Side-chain recognition between a helical minibinder and a HIT family protein

The target is a HIT family protein from the Bacteria candidate phyla, and the sequence shown may be one domain of it. The binder is a 63-residue minibinder. Nothing here has been tested at the bench: the structures and all effects on binding are computed.

Target: MASIFSRIIAGEIPSYKIYEDELVYAFLDIHPLTPGHTLLIPKIEEPYFANLPQNYASALMLTAQKLAQALDRATGCKRTQLMIAGRDVPHTHLHLIPSNSMHDLRKEETLNLTPEEMKEIQSQILSFL

Starting design: MSEELSEELVELFEEILDYLARFGPEGMEAAERIFEELLERLKDDPEARRRIIEAYNRFQAQQ

Predicted starting complex, target first:
Amino acid sequence: MASIFSRIIAGEIPSYKIYEDELVYAFLDIHPLTPGHTLLIPKIEEPYFANLPQNYASALMLTAQKLAQALDRATGCKRTQLMIAGRDVPHTHLHLIPSNSMHDLRKEETLNLTPEEMKEIQSQILSFL
Amino acid sequence: MSEELSEELVELFEEILDYLARFGPEGMEAAERIFEELLERLKDDPEARRRIIEAYNRFQAQQ
């Protein structure tokens, strides 16, 4: 059964798109821990990173490196931190979280940004890609 | 469709609706399109259609 992420990739569900190529898709998390919190996903519905075909795993990491540089510049954070998930939505996704401390990764509350604020952050990130 | 698969479909649909509600007006337009797509795909499954309609109605009542 297609995940919400697969529908975002297909364009059936809108997203704040940051990057897309043949193997991967990246978009803003609508429940961000910090401004610019980004999800990077493979264009294959595999929940577990370790089971990904090698080409998808490689594309994810190379893209994550490029996106982290853009996120650092767009947000002014000390560094973007990465976390890999795939249980809550059964589709591997890399969290890229612009961060100034490890506390930013452990927050329990997310930000409530308006669509206008999200579009502005999206635009800032895109300007550094 | 089995009752378990129908429940999974409704849960996925509700997750999508919750996402779309936070996305603003473009999200609400997408919610309507997805609802109509699901009804067409379920045209031969009246029970699944009824459950999807009920989920959409609950979602709209919350907006």
């Amino acid at each position: 059964m297609a995940s919400i992420f697969s529908r975002i990739i297909a364009g059936e569900i809108p997203s704040y798109k940051i990057y897309e190529d043949e193997l991967v898709y990246a978009f803003l998390d609508i429940h961000p821990l910090t401004p610019g919190h980004t999800l990077l996903i493979p264009k294959i519905e595999e929940p577990y990173f370790a089971n990904l075909p090698q080409n998808y795993a490689s594309a994810l990491m190379l893209t994550a490196q490029k996106l982290a540089q853009a996120l650092d510049r767009a947000t002014g954070c000390k560094r973007t931190q990465l976390m890999i998930a795939g249980r809550d939505v059964p589709h591997t996704h890399l969290h890229l979280i612009p961060s100034n401390s490890m506390h930013d990764l452990r927050k329990e509350e997310t930000l409530n940004l308006t669509p206008e604020e999200m579009k502005e952050i999206q635009s800032q990130i895109l300007s550094f890609l | 469709m089995s009752e378990e698969l129908s429940e999974e479909l409704v849960e996925l649909f509700e997750e999508i609706l919750d996402y779309l509600a936070r996305f603003g007006p473009e999200g609400m337009e997408a919610a309507e399109r997805i609802f109509e797509e699901l009804l067409e795909r379920l045209k031969d499954d009246p029970e699944a259609r009824r459950r999807i309609i009920e989920a959409y109605n609950r979602f709209q009542a919350q907006q």

The starting design sits against the target's N-terminal region through its first two helices. From helix 1, Leu9 and Leu12 rest on the target's Met1, while Ile16, Tyr19 and Leu20 cover a nonpolar patch around the target's Ile4 and Ile13. The binder's Arg22 and Phe23 reach the target's Ile30 and Tyr16, respectively. Helix 2 runs past the target's Pro14, Ile13 and Arg7. Each step mutates the working design, the best binder predicted so far, and is judged against it.

1. I34L changes a helix 2 isoleucine that packs against the target's Ile13. The variant is predicted to bind the target about equally well. Leu34 leaves Ile13 and only grazes the target's Arg7, so this contact seems dispensable when a side chain of the same size takes over. The working design is unchanged.

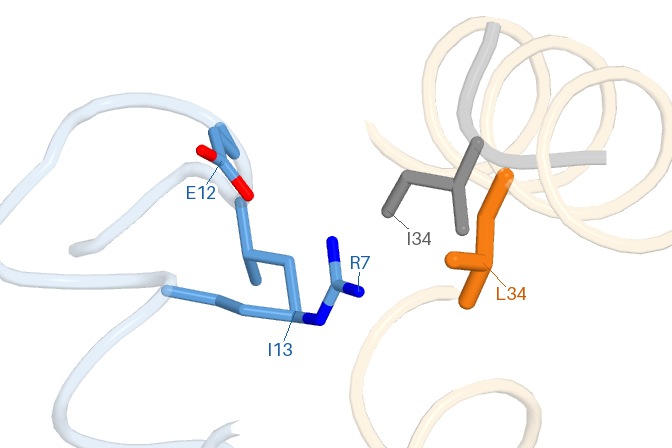
I34L beside the target's Arg7, Glu12 and Ile13, with the old side chain in gray, the new one in orange and target residues in blue. These views use one predicted model apiece and draw its polar contacts as dashes; the text goes by what most predictions agree on, which may be fewer bonds.

2. E8I replaces a helix 1 glutamate that has no lasting contact with the target. In this model, it appears to leave the binder no better or worse at binding. The variant cannot be placed reliably on the target, so nothing shows that the added hydrocarbon finds a partner. Glu8 stays.

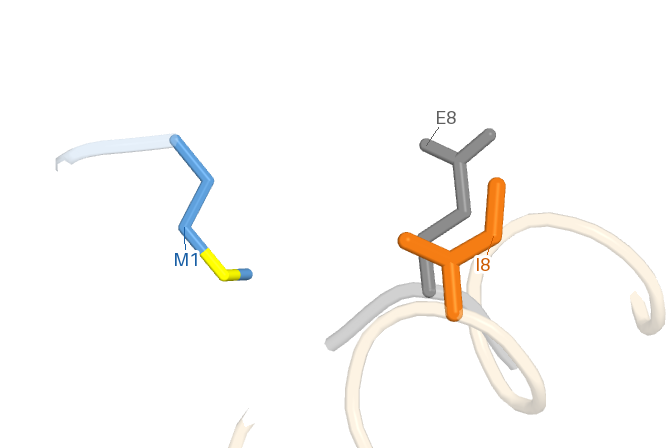
E8I and the target's Met1.

3. L12I+F23W+R33E alters Leu12, which rests on the target's Met1; Phe23, which lies against its Pro14, Ser15 and Tyr16; and Arg33, which brushes its Glu12. Versus the working design, this variant is expected to be the weaker binder, and it is dropped. Its position on the target is uncertain. The larger indole may crowd the target's loop, or the new glutamate may repel Glu12, but the effects cannot be separated.

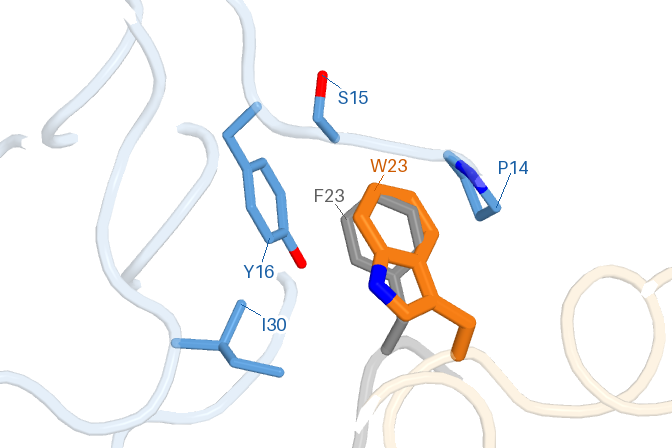
F23W with the target's Pro14, Ser15, Tyr16 and Ile30.

4. L9F+Y19F+R22F puts three phenylalanines into helix 1. Leu9 touches the target's Met1. Tyr19 packs among the target's Ile4, Ile8, Ile13 and Ile30 and hydrogen-bonds to its Pro14 backbone. Arg22 lies on the target's Ile30 and His31, with hydrogen bonds to His31, Asn112 and the Ile30 backbone. The variant is predicted to bind the target worse and is set aside. No dependable binding geometry emerges. Phenylalanine side chains cannot supply those hydrogen bonds, a plausible cost, though no one mutation can be blamed.

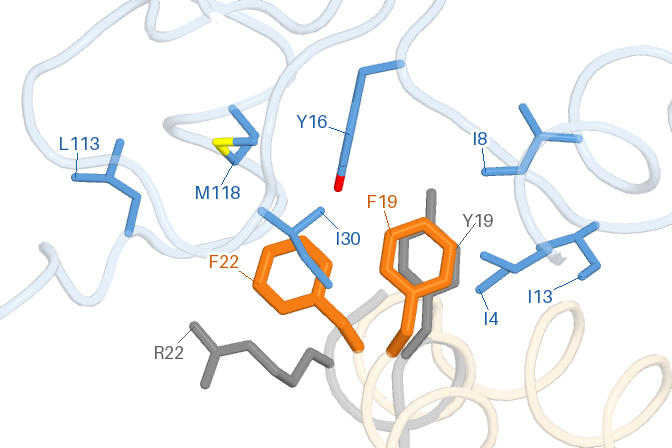
Y19F and R22F among target residues including Ile4, Ile8, Ile13, Tyr16 and Ile30.

5. E8K+G27L+E37G changes the noncontacting Glu8 and two helix 2 residues: Gly27, which skims the target's Pro14, and Glu37, which skims its Arg7. In this model, the set appears to leave the binder worse at binding, and it is not kept. The arrangement of the complex is unclear. Leucine may lack room where glycine fits, and a new glycine could loosen the helix while removing a charge complementary to Arg7.

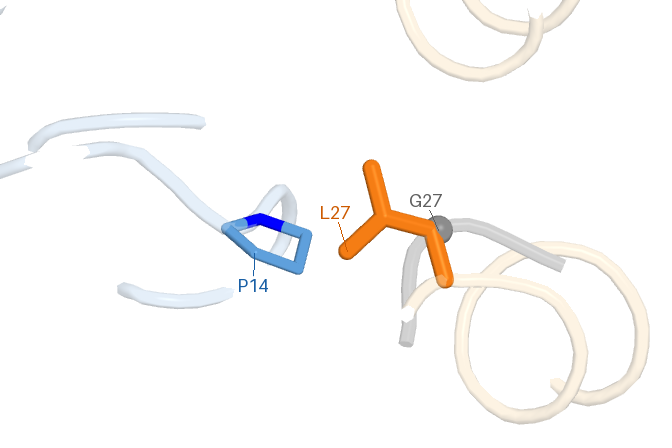
G27L next to the target's Pro14.

6. L20P+G24R+R41L involves Leu20, packed on the target's Ile13 and Pro14; Gly24, a loop residue just reaching its Pro115; and Arg41, close to the like charge of its Arg7. Versus the working design, the variant is predicted to be the weaker binder, and it is discarded. It has no trustworthy placement. Proline lacks the amide hydrogen a helix needs and may distort helix 1, although the other mutations could contribute.

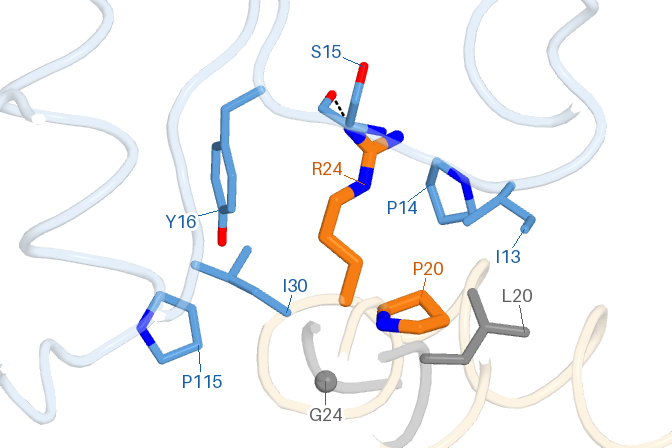
L20P and G24R near target residues including Ile13, Pro14, Tyr16 and Pro115.

7. E15M replaces a helix 1 glutamate in marginal contact with the target's Ile4 and Val89. The variant is expected to bind the target far better. Met15 packs against Val89, in a target loop. A flexible, nonpolar chain likely suits this spot better than a carboxylate, which is costly to strip of water and would lie near the target's Asp88. E15M enters the working design.

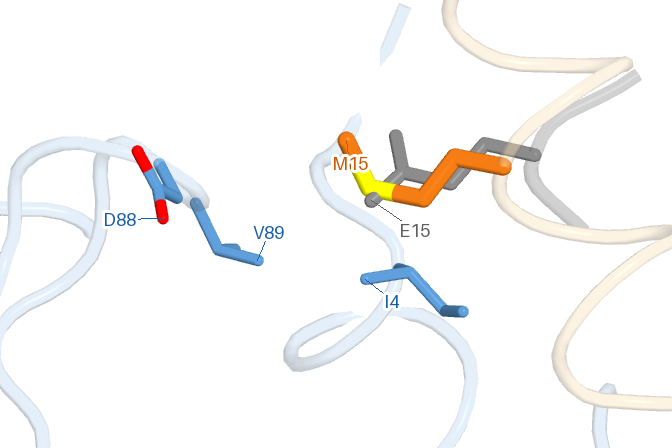
E15M with the target's Ile4, Asp88 and Val89.

8. I16W changes a helix 1 residue seated against the target's Ile4 and Ile13. In this model, it appears to leave the binder far worse at binding. The variant finds no convincing fit on the target. The likely reason is size, since a broad, rigid indole in the middle of the interface could hold the two surfaces apart. Ile16 is retained.

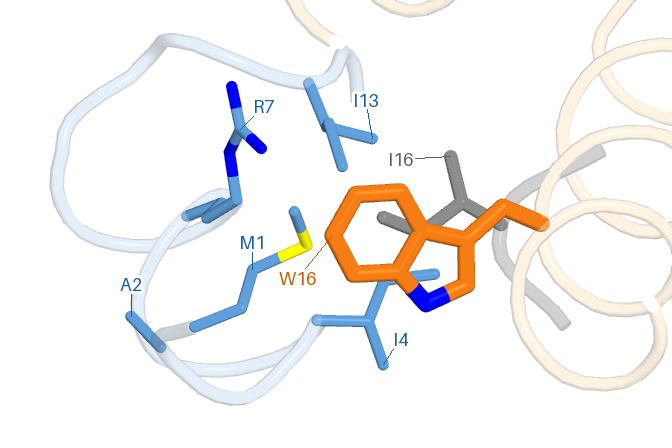
I16W and the target's Met1, Ala2, Ile4, Arg7 and Ile13.

9. N57R alters a helix 3 asparagine that makes no steady contact with the target. Versus the working design, the variant is predicted to be the stronger binder, and it is carried forward. Arg57 makes no steady contact either, so the interface does not explain the gain. Arginine favors helices more than asparagine does and might steady the fold.

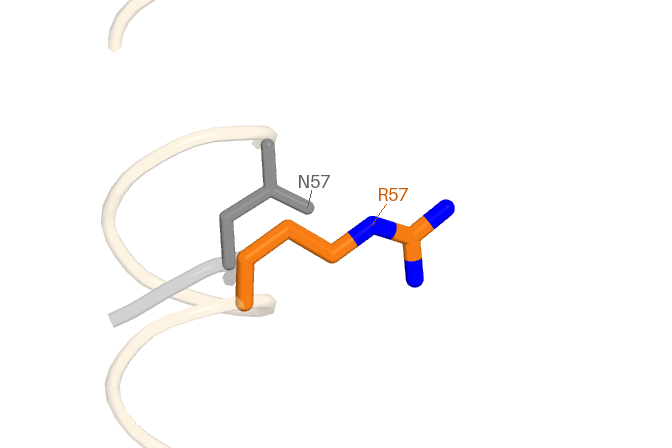
N57R, with no target residue near enough to be drawn.

10. R41Y replaces the helix 2 arginine that sits near the target's Arg7. The variant is computed to bind the target far worse, and Arg41 stays. Tyr41 finds no stable partner, and the binder's Arg22 loses a hydrogen bond to the target's Leu111 backbone. Removing a like charge is apparently not enough, and these contacts hardly account for so large a predicted loss.

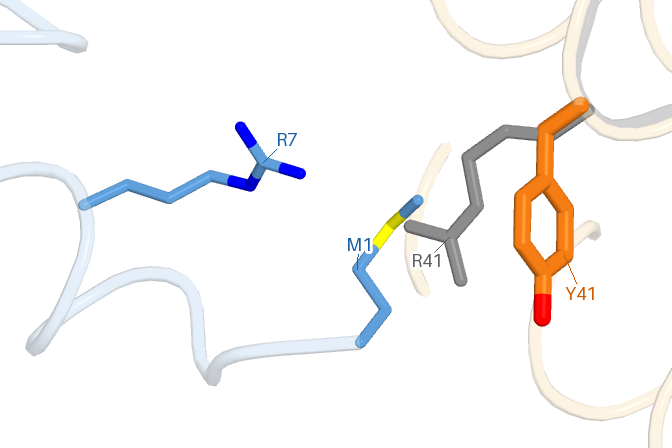
R41Y with the target's Met1 and Arg7.

11. L12M+R22E+E37D changes Leu12, on the target's Met1, and two charged residues. Arg22 packs on the target's Ile30 and His31 and hydrogen-bonds to its His31, Asn112 and Leu111 backbone, while Glu37 now forms a salt bridge with its Arg7. In this model, the set appears to leave the binder worse at binding, and it is dropped. Met12 still covers Met1, but Glu22 keeps only Ile30, and the shorter Asp37 loses the salt bridge. The binder's Asp18 also gives up a hydrogen bond to His31. These polar losses may outweigh the packing that the binder's Leu20 gains on the target's Ile13.

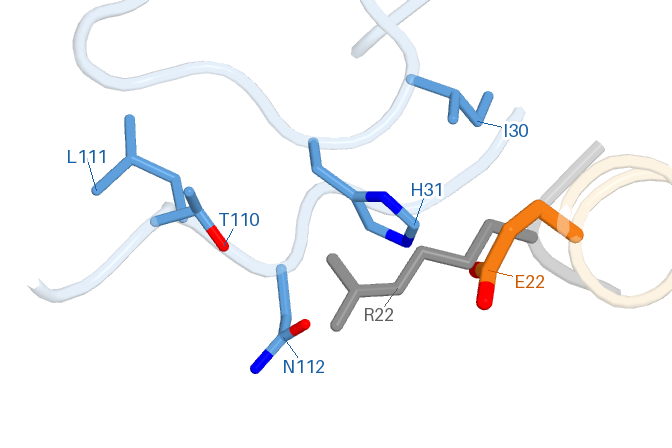
R22E beside the target's Ile30, His31, Thr110, Leu111 and Asn112.

12. L20K+F23M+A30V alters three residues facing one target loop. Leu20 packs on the target's Pro14; Phe23 covers its Pro14, Ser15 and Tyr16, with a backbone hydrogen bond to Tyr16; and Ala30 brushes its Glu12 and Pro14. Versus the working design, the variant is expected to be much the weaker binder, and it is not adopted. Where it sits is uncertain. A charge against nonpolar surface, the loss of a flat ring and added bulk at position 30 could each play a part.

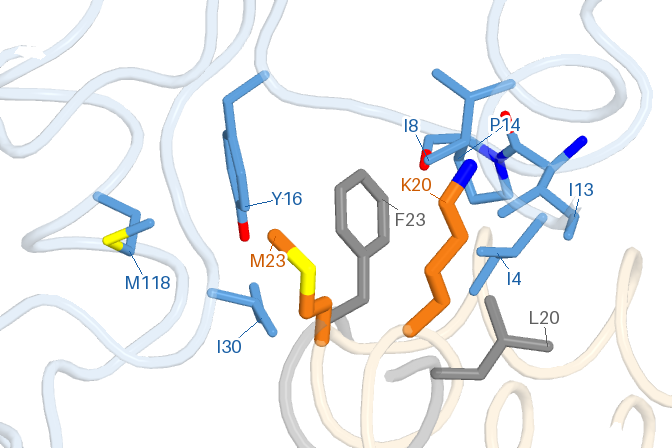
F23M and L20K, laid onto the earlier design's pose, with target residues including Ile13, Pro14, Tyr16 and Ile30.

13. I34F returns to the helix 2 isoleucine that rests on the target's Ile13. The variant is predicted to bind the target far worse, and Ile34 stays. No reliable complex is obtained. Since leucine is tolerated here in step 1, the difficulty is likely the bulk and rigidity of the ring.

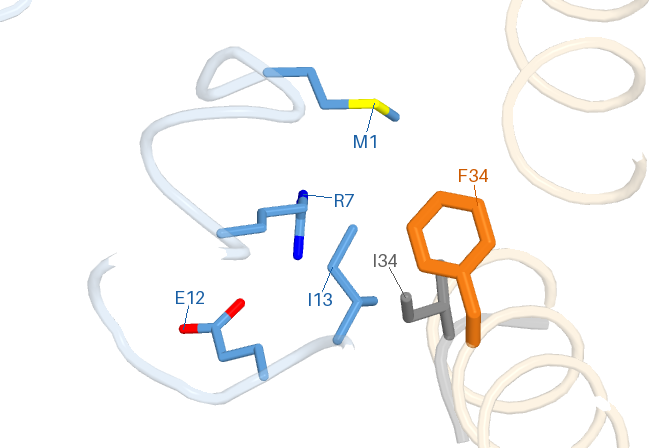
I34F with the target's Met1, Arg7, Glu12 and Ile13.

14. L5E+I34L+L38F changes Leu5, a helix 1 residue without steady target contact; Ile34, on the target's Ile13; and Leu38, which grazes its Met1 from helix 2. In this model, the set appears to leave the binder better at binding, and all three mutations are kept. Glu5 has no steady partner, Leu34 holds the Ile13 contact, and Phe38 lightly touches the target's Arg7. These small shifts do not explain the gain. I34L alone is about neutral in step 1, which hints at the other mutations or the combination.

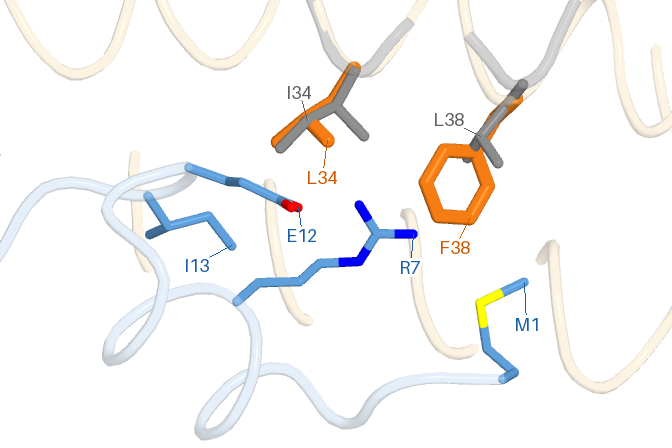
I34L and L38F near the target's Met1, Arg7, Glu12 and Ile13.

15. R22H replaces the helix 1 arginine, which at this stage packs on the target's Ile30 and His31 and hydrogen-bonds to His31. Versus the working design, the variant is computed to be the stronger binder, and it takes over. His22 hydrogen-bonds to the target's Tyr16 and packs against its Tyr16, Ile30 and Pro115. The binder's Tyr19 gains the target's Pro14 and Leu20 gains its Ile13, although Leu34 loses Ile13. A compact polar ring seems to suit this niche by both packing and hydrogen bonding, a pairing that the earlier phenylalanine cannot offer and the glutamate does not achieve.

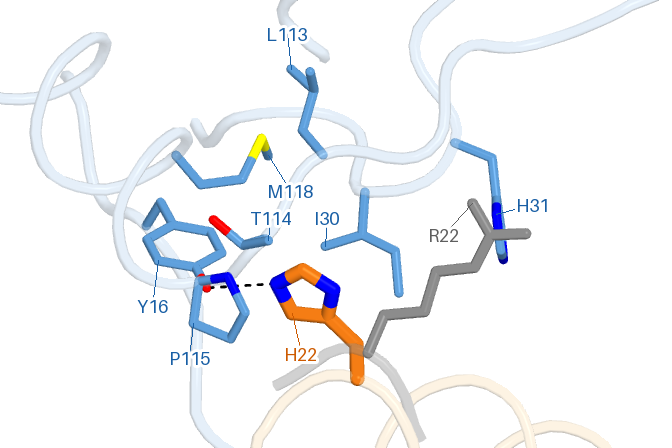
R22H among target residues including Tyr16, Ile30, His31 and Pro115.

16. L9A+L20V+R41Y changes Leu9, on the target's Met1; Leu20, on its Ile13 and Pro14; and Arg41, which now packs on Met1 while still near the target's Arg7. The variant is predicted to bind the target better and becomes the working design. Ala9 only brushes Met1, whereas Tyr41 and the binder's Phe38 both pack against it. Val20 keeps Ile13, though the binder's Ile16 loses that contact. Given step 10, R41Y appears to depend on its surroundings: the smaller Ala9 and the nearby Phe38 may let Met1 settle against helix 2. No single mutation can be credited.

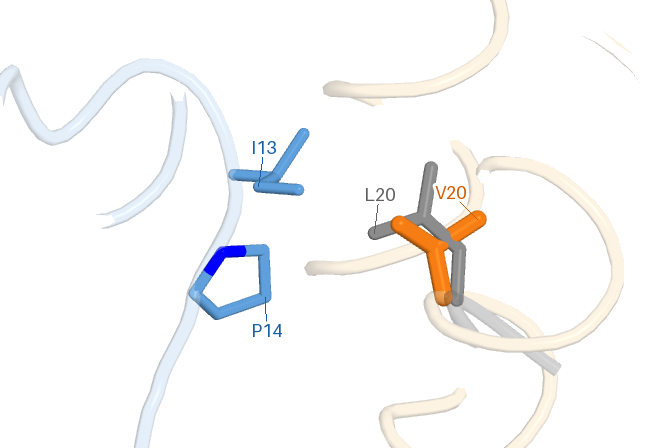
L20V with the target's Ile13 and Pro14.

17. L12F enlarges a helix 1 leucine that packs on the target's Met1 and Ile4. In this model, it appears to leave the binder worse at binding, so Leu12 stays. Phe12 spreads over the target's Met1, Ala2, Ser3, Ile4 and Arg7, and the binder's Ile16 and Leu34 regain the target's Ile13. However, the binder's Met15, Ile16 and Ala30 come away from the target's Val89, Ile4 and Ile13, respectively. The ring seems to win its contacts by displacing well-seated neighbors.

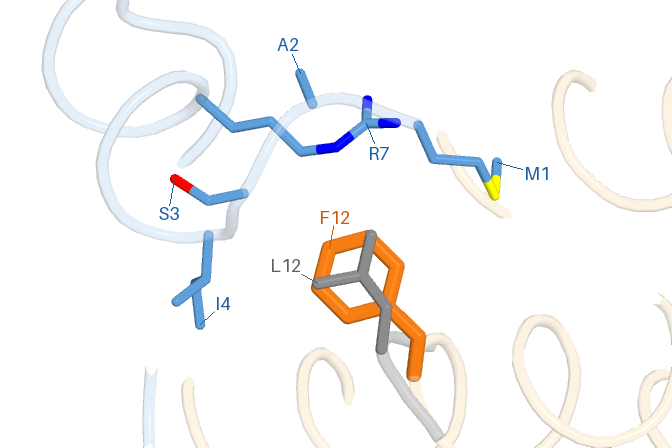
L12F against the target's Met1, Ala2, Ser3, Ile4 and Arg7.

The best design overall comes from step 16 and carries L5E+L9A+E15M+L20V+R22H+I34L+L38F+R41Y+N57R. It is predicted to bind far better than the starting design, and its interface is modelled with confidence.

Final design: MSEEESEEAVELFEMILDYVAHFGPEGMEAAERLFEEFLEYLKDDPEARRRIIEAYRRFQAQQ

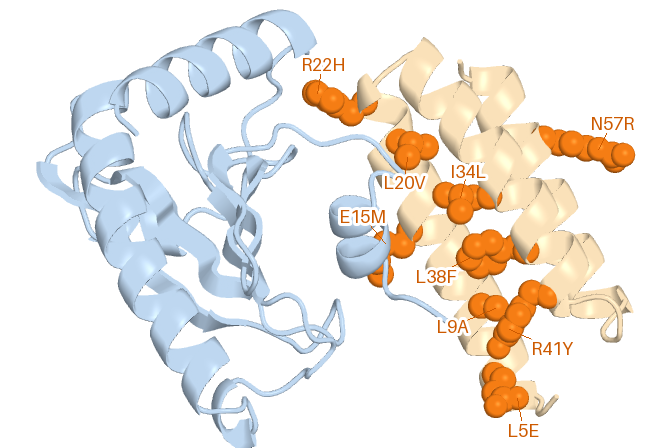
The whole final complex, with the target in pale blue, the binder in pale orange and the side chains that differ from the start as orange spheres.

For this target, the predictions favor a closely fitted, mostly nonpolar face on helix 1. Aliphatic side chains of moderate size at binder positions 12, 16 and 20 cover the target's Met1, Ile4 and Ile13, and methionine at 15 reaches its Ile4 and Val89. The binder's Tyr19 lies among the target's isoleucines and bonds to its Pro14 backbone, Phe23 covers the loop from Pro14 to Tyr16, and a polar ring at 22 engages the target's Tyr16, Ile30 and Pro115. Tyr19 and Phe23 are never mutated alone, so their importance is inferred mainly from their contacts.

On helix 2, the favored design has a small residue at 30, leucine at 34 and a glutamate at 37 long enough to pair with the target's Arg7. Aromatic rings at 38 and 41 rest on the target's Met1, though tyrosine at 41 is favored only in company with other mutations. The predictions argue most clearly against large aromatics at 12, 16 and 34, and more tentatively against proline or lysine at 20 and the loss of hydrogen bonding at 19 and 22.